Engineer: The binder covers a surface made mostly of strands, where charged side chains surround a few hydrophobic ones, on a DUF4426 domain-containing protein from Pseudomonadales.

The target is: MRHLLLFCLLLLSFTALAERKVNLAGLEVHYNVFNASYLQKNIAEAAGIMHSSQQAVVNITVLKGGTPTAVTIKGELRDLLGKKTALAFRENHYQGGVYYLAQFPIFQREILRFFIELQETGGAVQRFDFTQEIFPGV

The starting antibody Fv is: VH: QVQLVQSGAEVKKPGASVKVSCKASGYISPYIWYNWMRQAPGQGLEWMGWILVLGSVTKYADKFQGRVTFTLDTSISTAYMELSRLRSDDTAVYYCAREGEHSTSLAYWGQGTLVTVSS VL: DVVMTQSPLSLPVTLGQPASISCRSSQSPDGLPADMFFHWYLQKPGQSPQLLIYKVSDRASGVPDRFSGSGSGTDFTLKISRVEAEDVGVYYCMQVLDASRTFGQGTKLEIK

Folding the sequences together gives this model.
């Protein structure tokens, strides 16, 4: 059971080939984007994610001093023409960890720019962006 | 630190084309955006467009649409800007700049390339 | 199209005194997060532009803390608490909107 639930958090290290993170005012923010069908169906359901090859998920995890840290989080993705789509993040918990998921539809190969704003309680607002190629599932 | 080294100054006649190179040091991430600007003598900065290494996708400012082309050669970490049908008012210093990894800011700039268009 | 208006265009300052440069956009950066789309650059004499302040208020690496940025909506301000000789040059604001970039006209800062 512990190892199966830990696999949800291992999504954070899933892309270890190119580490996707940013340091912001003492916060270490990890981000990745993946097709929702890569989750086991029961894990997707537990996280409130529609399990579909035409859905993608952006995952954000925040560490402070190595410790998972809760934040308020907002986001927006934009295509290459600047068309905006809001990201509705949900807070998820696993074995003392906290992570944030937002899903969005993906029907063809896309190159998307993600704009993220986050804030820990009592802290300043932090902002960053990243670009990601994403594909629908098979 | 990223360094951007541009090709040398050029003198062109009206109607010709110019191709400016911009070589980046180190790894070029496919997720990083490169922008081109120019600055006419005594004038301000003017944005010309961008290229994204991933997929070789480009956007050109409307003023330059149809006259400018951005290309990449990832094997030598080099971006190119070609401006055709040159006019005397294209005389300027041309800059390439790379965005920061997590911001839309232009964090690293090339040294500039003077292009002089005169008859 | 976005128009970025800087004021003043020429700024003579006595060494050691404060300086303030304003920049107004004709369009507010719509959507979240708005502050991510506004940046300042300094072009020293004979040099390329360099990033000075990004995301409205974050100093670029190596930028002294006498430089500060603020603003929201369409109105943004760059302040220098005490001008030094190395601060001479042309200051540009830039806004990112709809995947395009627009520079202000520039503010030339000179020592009196």
């Amino acid at each position: 059971m512990r190892h199966l639930l830990l696999f949800c958090l291992l999504l954070l290290s899933f892309t270890a080939l190119a580490e996707r993170k940013v340091n912001l005012a003492g916060l270490e923010v990890h981000y990745n984007v993946f097709n929702a069908s890569y989750l086991q169906k029961n894990i997707a359901e537990a996280a409130g994610i529609m399990h579909s090859s035409q859905q993608a998920v952006v995952n954000i995890t925040v560490l402070k001093g190595g410790t998972p840290t809760a934040v308020t989080i907002k986001g927006e993705l934009r295509d290459l023409l600047g068309k905006k789509t809001a990201l509705a993040f949900r807070e998820n918990h696993y074995q003392g960890g906290v992570y944030y998921l937002a899903q969005f539809p993906i029907f063809q190969r896309e190159i998307l720019r993600f704009f993220i704003e986050l804030q820990e309680t009592g802290g300043a607002v932090q902002r960053f962006d990243f670009t990601q190629e994403i594909f629908p599932g098979v | 630190q990223v360094q951007l080294v541009q090709s040398g100054a050029e003198v062109k006649k009206p109607g010709a084309s110019v191709k400016v190179s911009c070589k980046a040091s180190g790894y070029i991430s496919p997720y990083i955006w490169y922008n081109w600007m120019r600055q006419a003598p005594g004038q301000g900065l003017e944005w010309m467009g961008w290229i994204l290494v991933l997929g070789s996708v480009t956007k050109y400012a409307d003023k330059f649409q149809g006259r400018v082309t951005f290309t990449l050669d990832t094997s030598i970490s080099t971006a190119y800007m070609e401006l055709s049908r040159l006019r005397s008012d294209d005389t300027a210093v041309y800059y390439c700049a790379r965005e920061g990894e997590h911001s839309t800011s232009l964090a690293y700039w090339g040294q500039g390339t003077l292009v002089t268009v005169s008859s | 199209d976005v128009v970025m208006t800087q004021s003043p265009l020429s700024l003579p300052v006595t060494l050691g005194q404060p300086a303030s440069i304003s920049c107004r956009s004709s369009q507010s950066p719509d959507g979240l997060p708005a502050d991510m789309f506004f940046h300042w650059y300094l072009q020293k004499p004979g040099q390329s532009p360099q990033l000075l302040i990004y995301k409205v208020s974050d100093r670029a690496s190596g930028v002294p803390d006498r430089f500060s940025g603020s603003g929201s909506g369409t109105d943004f301000t760059l302040k220098i608490s005490r001008v030094e000789a190395e601060d001479v040059g042309v200051y540009y604001c830039m806004q990112v909107l709809d995947a395009s970039r627009t520079f202000g006209q520039g503010t030339k800062l000179e020592i009196k």

Analyst: Every structure and binding effect here is inferred by computation, not measured. H: and L: mark the binder's heavy and light chains, target residues have no prefix, and numbering is sequential along each chain. Each step is built on and compared with the best design so far, the reference.

Engineer: L:Phe37 in CDR-L1 rests against Arg78 and Phe115. Does L:Phe37→Gly push predicted affinity up or down?

Analyst: Up, and this becomes the reference. Glycine makes no lasting contact, but L:Leu32 now reaches Phe115 and Glu117, and L:Pro33 reaches Glu76, although some contacts elsewhere lapse. Removing the ring may let the loop settle more closely onto the strands.

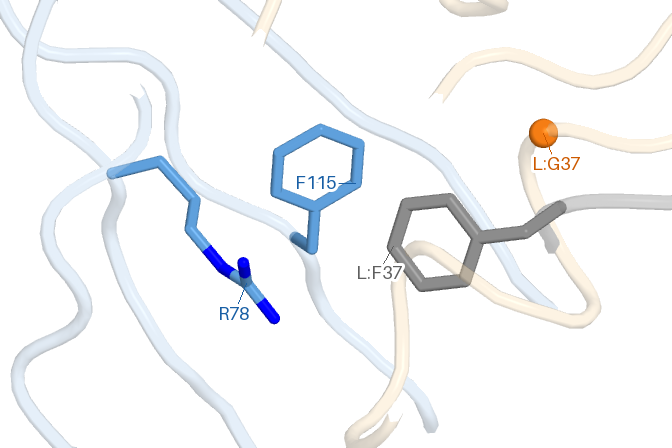
L:Phe37→Gly beside Arg78 and Phe115, with the old side chain gray, the new one orange and target residues blue. These views use one predicted model apiece and draw its polar contacts as dashes; the discussion ignores those that don't recur across predictions.

Engineer: In that loop, L:Asp30 has a salt bridge to Lys84 and a backbone hydrogen bond to Arg78, while L:Pro33 touches Glu76, Arg78 and Phe115. True or false: L:Asp30→Ser + L:Pro33→Asp is predicted to bind less tightly than the reference.

Analyst: False; computed binding is roughly equal, so the reference stays. L:Ser30 has only a backbone hydrogen bond to Lys84. L:Asp33 pairs with Arg78 and Lys84 and touches Phe115, but lies near the negative Glu76. The gains and costs of moving the charge probably cancel.

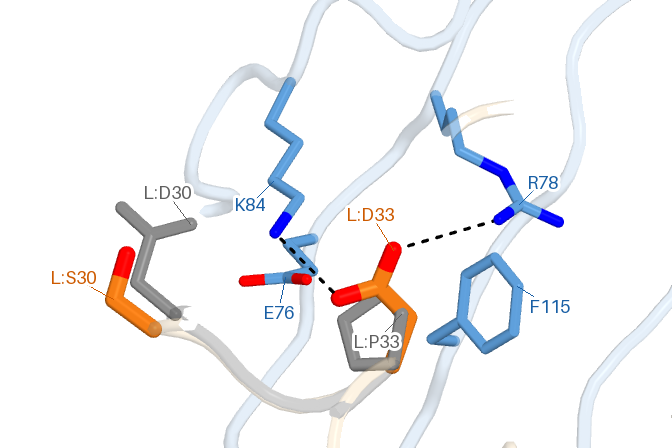
L:Asp30→Ser + L:Pro33→Asp with Glu76, Arg78, Lys84 and Phe115.

Engineer: H:Ser29 in CDR-H1 has no stable contact with the target. Does H:Ser29→Val strengthen binding?

Analyst: No, predicted binding gets weaker. Valine makes no stable contact either. Elsewhere, L:Asp35 meets Arg127 and approaches the like-charged Glu117, but the contacts offer no clear explanation.

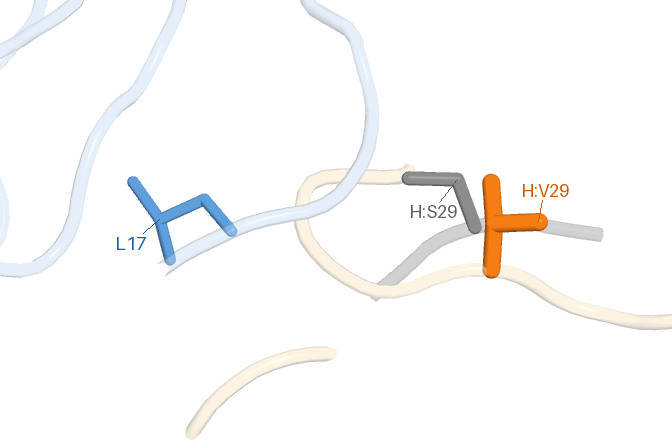
H:Ser29→Val with the target's Leu17.

Engineer: L:Leu32 in CDR-L1 lies across Lys74, Gly75, Glu76, Phe115 and Glu117, with a backbone hydrogen bond to Glu76. Does L:Leu32→Arg outperform the reference?

Analyst: No, it is predicted to underperform by a wide margin. The variant cannot be placed reliably on the target, so its contacts are unknown. Plausibly, a positive group beside Lys74 is a poor substitute for leucine's nonpolar packing.

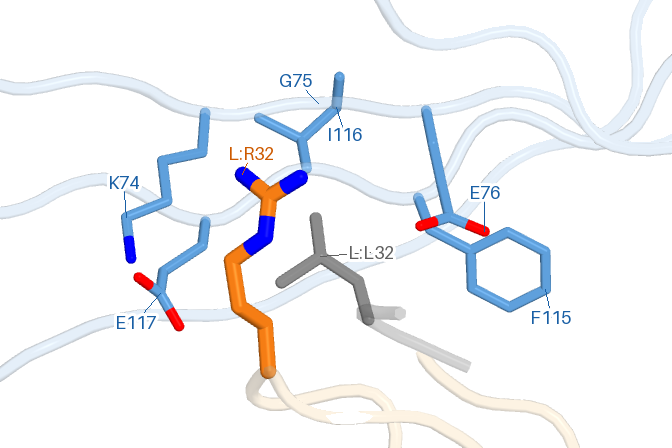
L:Leu32→Arg, overlaid on the earlier design's pose, with Lys74, Glu76, Phe115 and Glu117.

Engineer: H:His102 in CDR-H3 nestles against Val22, Tyr31 and Phe128, hydrogen-bonds to that tyrosine and pairs backbone to backbone with Asp129. L:Arg101 in CDR-L3 sits near the similarly positive Arg113. I'd welcome your opinion on which way H:His102→Ala + L:Arg101→Glu moves affinity.

Analyst: Down, in the prediction. Alanine keeps the other contacts but loses the target's Tyr31, H:Thr104 leaves Phe115, and the glutamate finds no steady partner. Losing the histidine ring may outweigh any relief from repulsion, though the two effects cannot be separated.

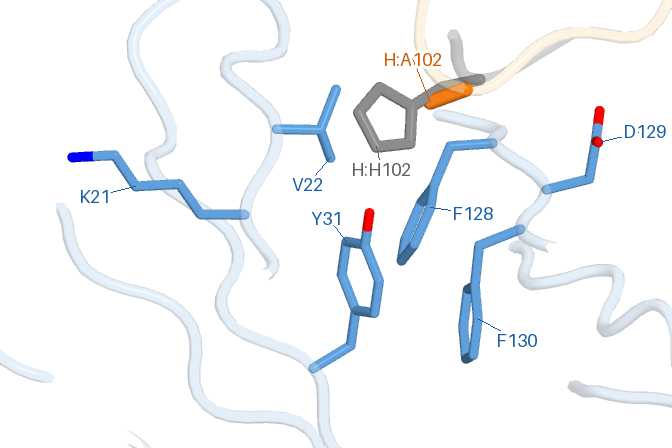
H:His102→Ala with the target's Val22, Tyr31, Phe128 and Asp129.

Engineer: H:Tyr31 in CDR-H1 leans on Thr131 and Gln132. True or false: H:Tyr31→Arg loosens binding.

Analyst: False; modelled binding is about equal. Arginine keeps Thr131, loses Gln132 and brings its charge near Arg20. That this is tolerated suggests the aromatic ring contributes little here.

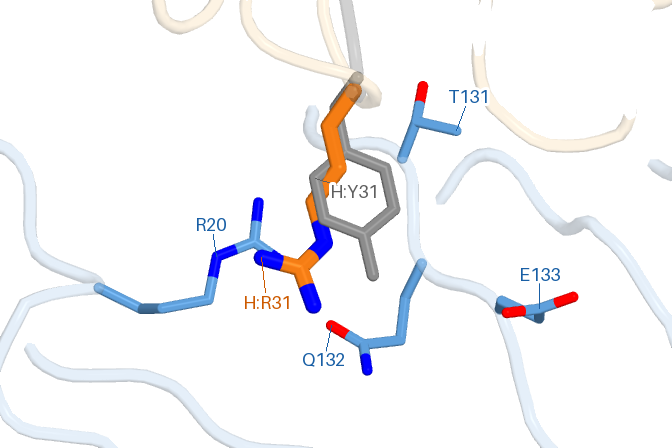
H:Tyr31→Arg with Arg20, Thr131, Gln132 and Glu133.

Engineer: Back to H:Ser29, which lacks a steady target partner. Does H:Ser29→Ile strengthen binding?

Analyst: No, binding is expected to weaken. Isoleucine gains no contact, so the interface leaves this unexplained. Since valine also loses ground, a branched, hydrophobic side chain may disturb the shape of CDR-H1.

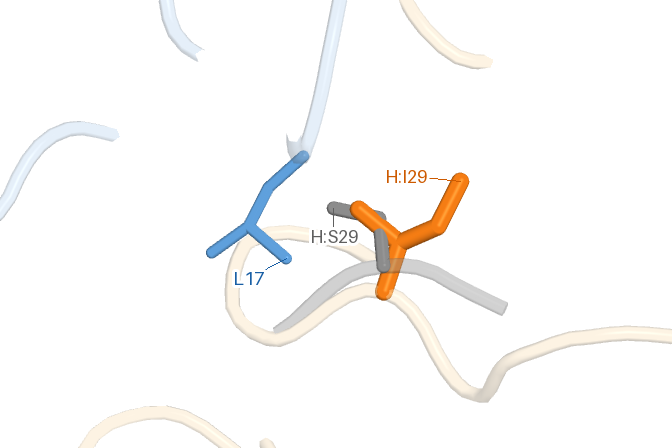
H:Ser29→Ile with the target's Leu17.

Engineer: H:Gly100 in CDR-H3 makes no lasting target contact, while L:Pro33 touches Glu76, Arg78 and Phe115. Does H:Gly100→Ala + L:Pro33→Leu outperform the reference?

Analyst: Yes, it outperforms in predicted binding, and both replacements join the reference. Leucine covers Arg78 and Phe115 and makes a backbone hydrogen bond to Glu76. L:Asp30 adds packing against Lys84, while H:Ser103 loses its backbone bond to Arg113. Replacing proline frees a backbone NH, which could explain the new bond. The alanine stays off the target but might steady its own loop, so neither gets sole credit.

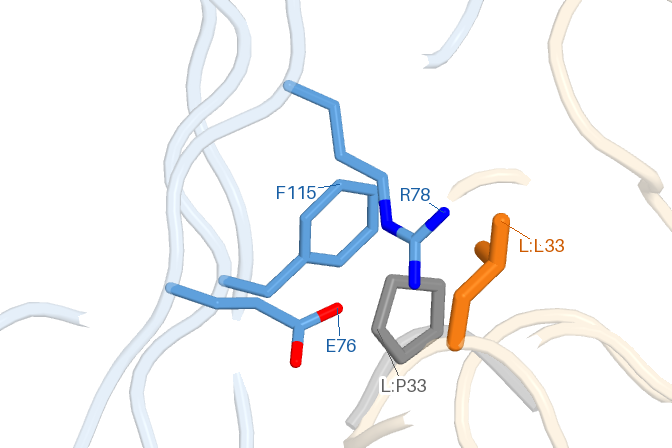
L:Pro33→Leu with Glu76, Arg78 and Phe115.

Engineer: H:Trp50 in CDR-H2 only grazes Leu80. H:Thr104 in CDR-H3 touches Arg113 and Phe115, with a backbone hydrogen bond to Asp129. Would you expect H:Trp50→Val + H:Thr104→Tyr to push affinity up or down?

Analyst: Down, and the predicted drop is large. Tyrosine retains threonine's contacts, while valine has none that persist. Despite some new contacts elsewhere, H:Trp33 loses Arg113 and H:Leu54 loses Ile111. Perhaps H:Trp50 supports its neighbours, or the bulky tyrosine shifts the fit; either could be responsible.

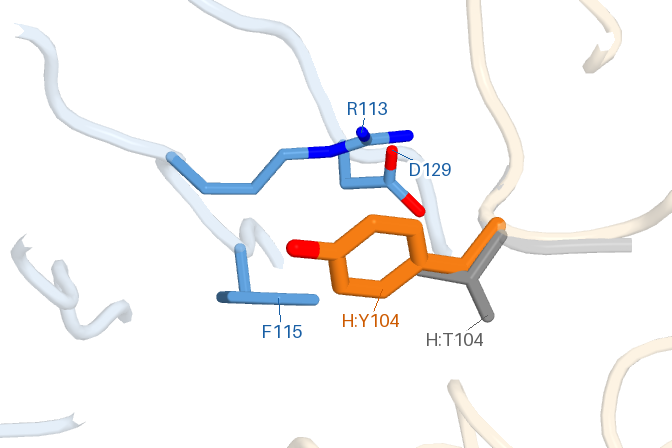
H:Thr104→Tyr with Arg113, Phe115 and Asp129.

Engineer: H:Tyr31 now touches Arg20, Thr131 and Gln132, and H:His102 still engages the target's Val22, Tyr31, Phe128 and Asp129. True or false: H:Tyr31→Trp + H:His102→Met binds less tightly than the reference.

Analyst: True, it is predicted to bind less tightly. Tryptophan loses Gln132. Methionine preserves the packing and backbone pairing, but not the hydrogen bond to the target's Tyr31. Both variants lacking the histidine lose that bond and fare worse, which suggests it matters, although each carries another replacement.

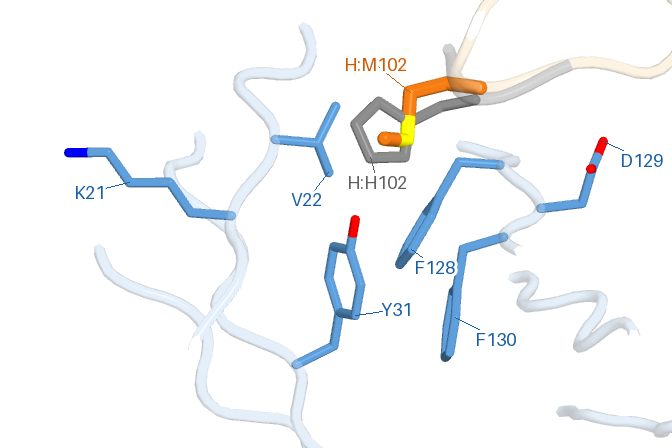
H:His102→Met with the target's Val22, Tyr31, Phe128 and Asp129.

Engineer: H:Gly55 in CDR-H2 just brushes Arg109, as L:Pro29 in CDR-L1 does Arg78. Does H:Gly55→Lys + L:Pro29→Leu strengthen binding?

Analyst: No, computed binding stays about the same. Lysine lies against Arg109, leucine makes no stable contact, and H:Tyr31 gains hydrogen bonds to Gln132 and the Glu133 backbone. Repulsion between the lysine and Arg109 may offset those gains.

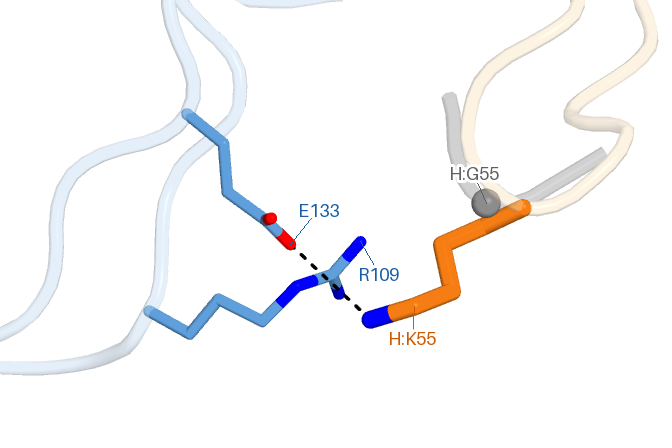
H:Gly55→Lys with Arg109 and Glu133.

Engineer: L:Leu32 still spans Lys74, Gly75, Glu76, Phe115 and Glu117. Does L:Leu32→Ile outperform the reference?

Analyst: No, they are predicted to perform alike, so leucine stays. Isoleucine keeps those contacts and the backbone bond to Glu76, and also reaches Ile116. A similarly sized hydrophobic side chain apparently serves just as well.

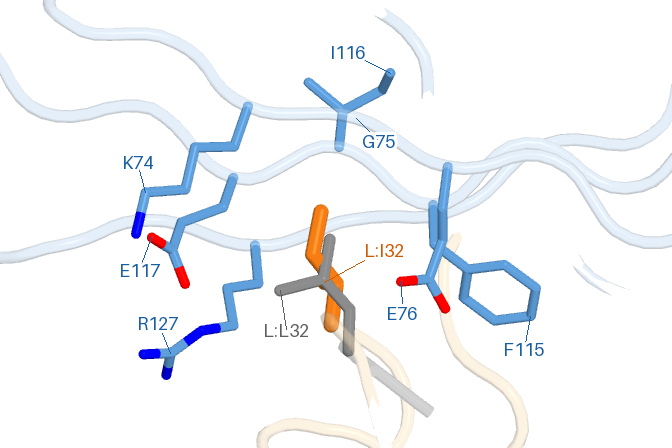
L:Leu32→Ile with Lys74, Glu76, Phe115, Ile116 and Glu117.

Engineer: H:Trp33 in CDR-H1 presses against Leu80 and Arg113 and hydrogen-bonds to Thr131. In your view, does H:Trp33→Phe raise or lower predicted affinity?

Analyst: Neither, it seems. Phenylalanine keeps the packing without the hydrogen bond, and H:Leu52 now touches Leu80. An aromatic face may be enough, or the added packing may compensate.

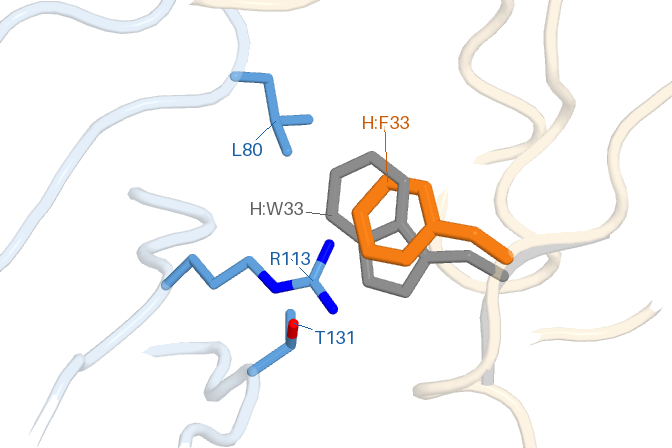
H:Trp33→Phe with Leu80, Arg113 and Thr131.

Engineer: Take L:Leu32 again, lying over Lys74 to Glu76, Phe115 and Glu117. True or false: L:Leu32→Lys binds less tightly than the reference.

Analyst: True, modelled binding is weaker. Lysine merely skims Lys74, and L:Asp30 loses its salt bridge to Lys84 and backbone bond to Arg78, although L:Leu33 gains some packing. Taken with arginine and isoleucine, this suggests the site needs nonpolar bulk and rejects positive charge, despite the nearby glutamates.

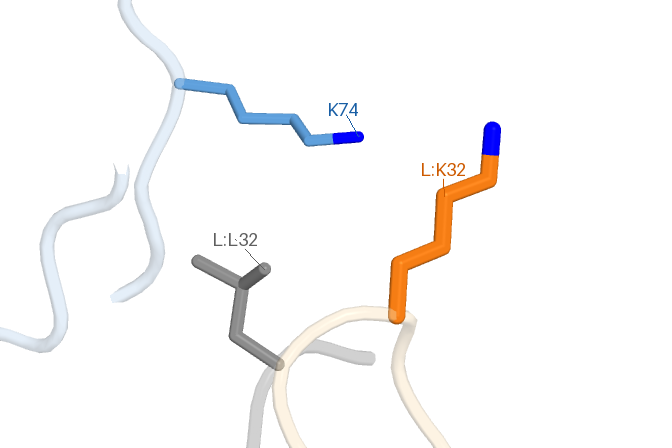
L:Leu32→Lys beside Lys74, with the old binder overlaid on the new pose.

Engineer: H:Trp33 contacts Leu80, Arg113 and Thr131, while L:Leu32 covers its patch around Glu76 and Phe115. Does H:Trp33→Phe + L:Leu32→Ile strengthen binding?

Analyst: No, predicted binding is about unchanged. Phenylalanine again gives up the Thr131 hydrogen bond, and isoleucine again adds Ile116. Both keep the original packing, which probably explains why they are neutral together as well as apart.

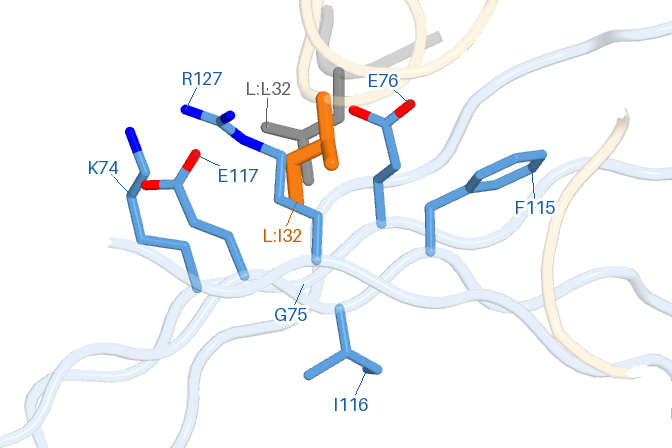
L:Leu32→Ile with Lys74, Glu76, Phe115, Ile116 and Glu117.

Engineer: Which design ranks highest overall?

Analyst: The one carrying L:Phe37→Gly + H:Gly100→Ala + L:Pro33→Leu. Its predicted binding is far better than the starting design's, and its interface is modelled with confidence.

Its sequence is: VH: QVQLVQSGAEVKKPGASVKVSCKASGYISPYIWYNWMRQAPGQGLEWMGWILVLGSVTKYADKFQGRVTFTLDTSISTAYMELSRLRSDDTAVYYCAREAEHSTSLAYWGQGTLVTVSS VL: DVVMTQSPLSLPVTLGQPASISCRSSQSPDGLLADMGFHWYLQKPGQSPQLLIYKVSDRASGVPDRFSGSGSGTDFTLKISRVEAEDVGVYYCMQVLDASRTFGQGTKLEIK

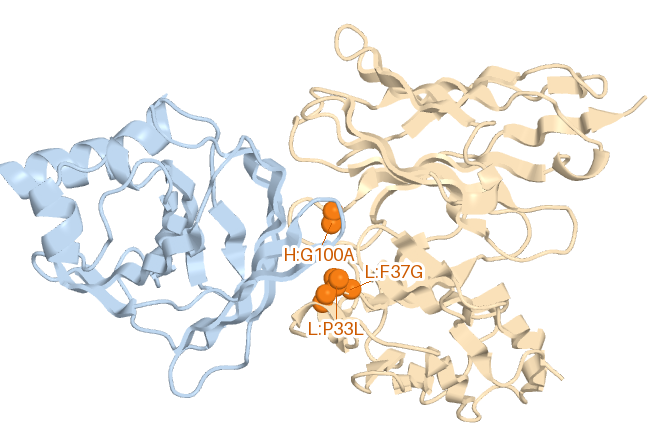
The whole final complex, with the target pale blue, the binder pale orange and side chains that differ from the start as orange spheres.

Engineer: What does this target want from a binder?

Analyst: The predictions favor a CDR-L1 that lies closely over Glu76 and Phe115, with leucine or isoleucine at L:32 and glycine rather than phenylalanine at L:37. They also favor leucine at L:33 together with alanine at H:100. In CDR-H3, they appear to prefer histidine at H:102, which both packs and hydrogen-bonds to the target's Tyr31. At H:33, either tryptophan or phenylalanine covers Leu80 and Arg113. The best design also pairs H:Glu99 with Arg113 and L:Asp30 with Lys84, though no step isolates those salt bridges.

The predictions argue against arginine or lysine at L:32, valine or isoleucine at H:29, and the combination H:Trp50→Val + H:Thr104→Tyr.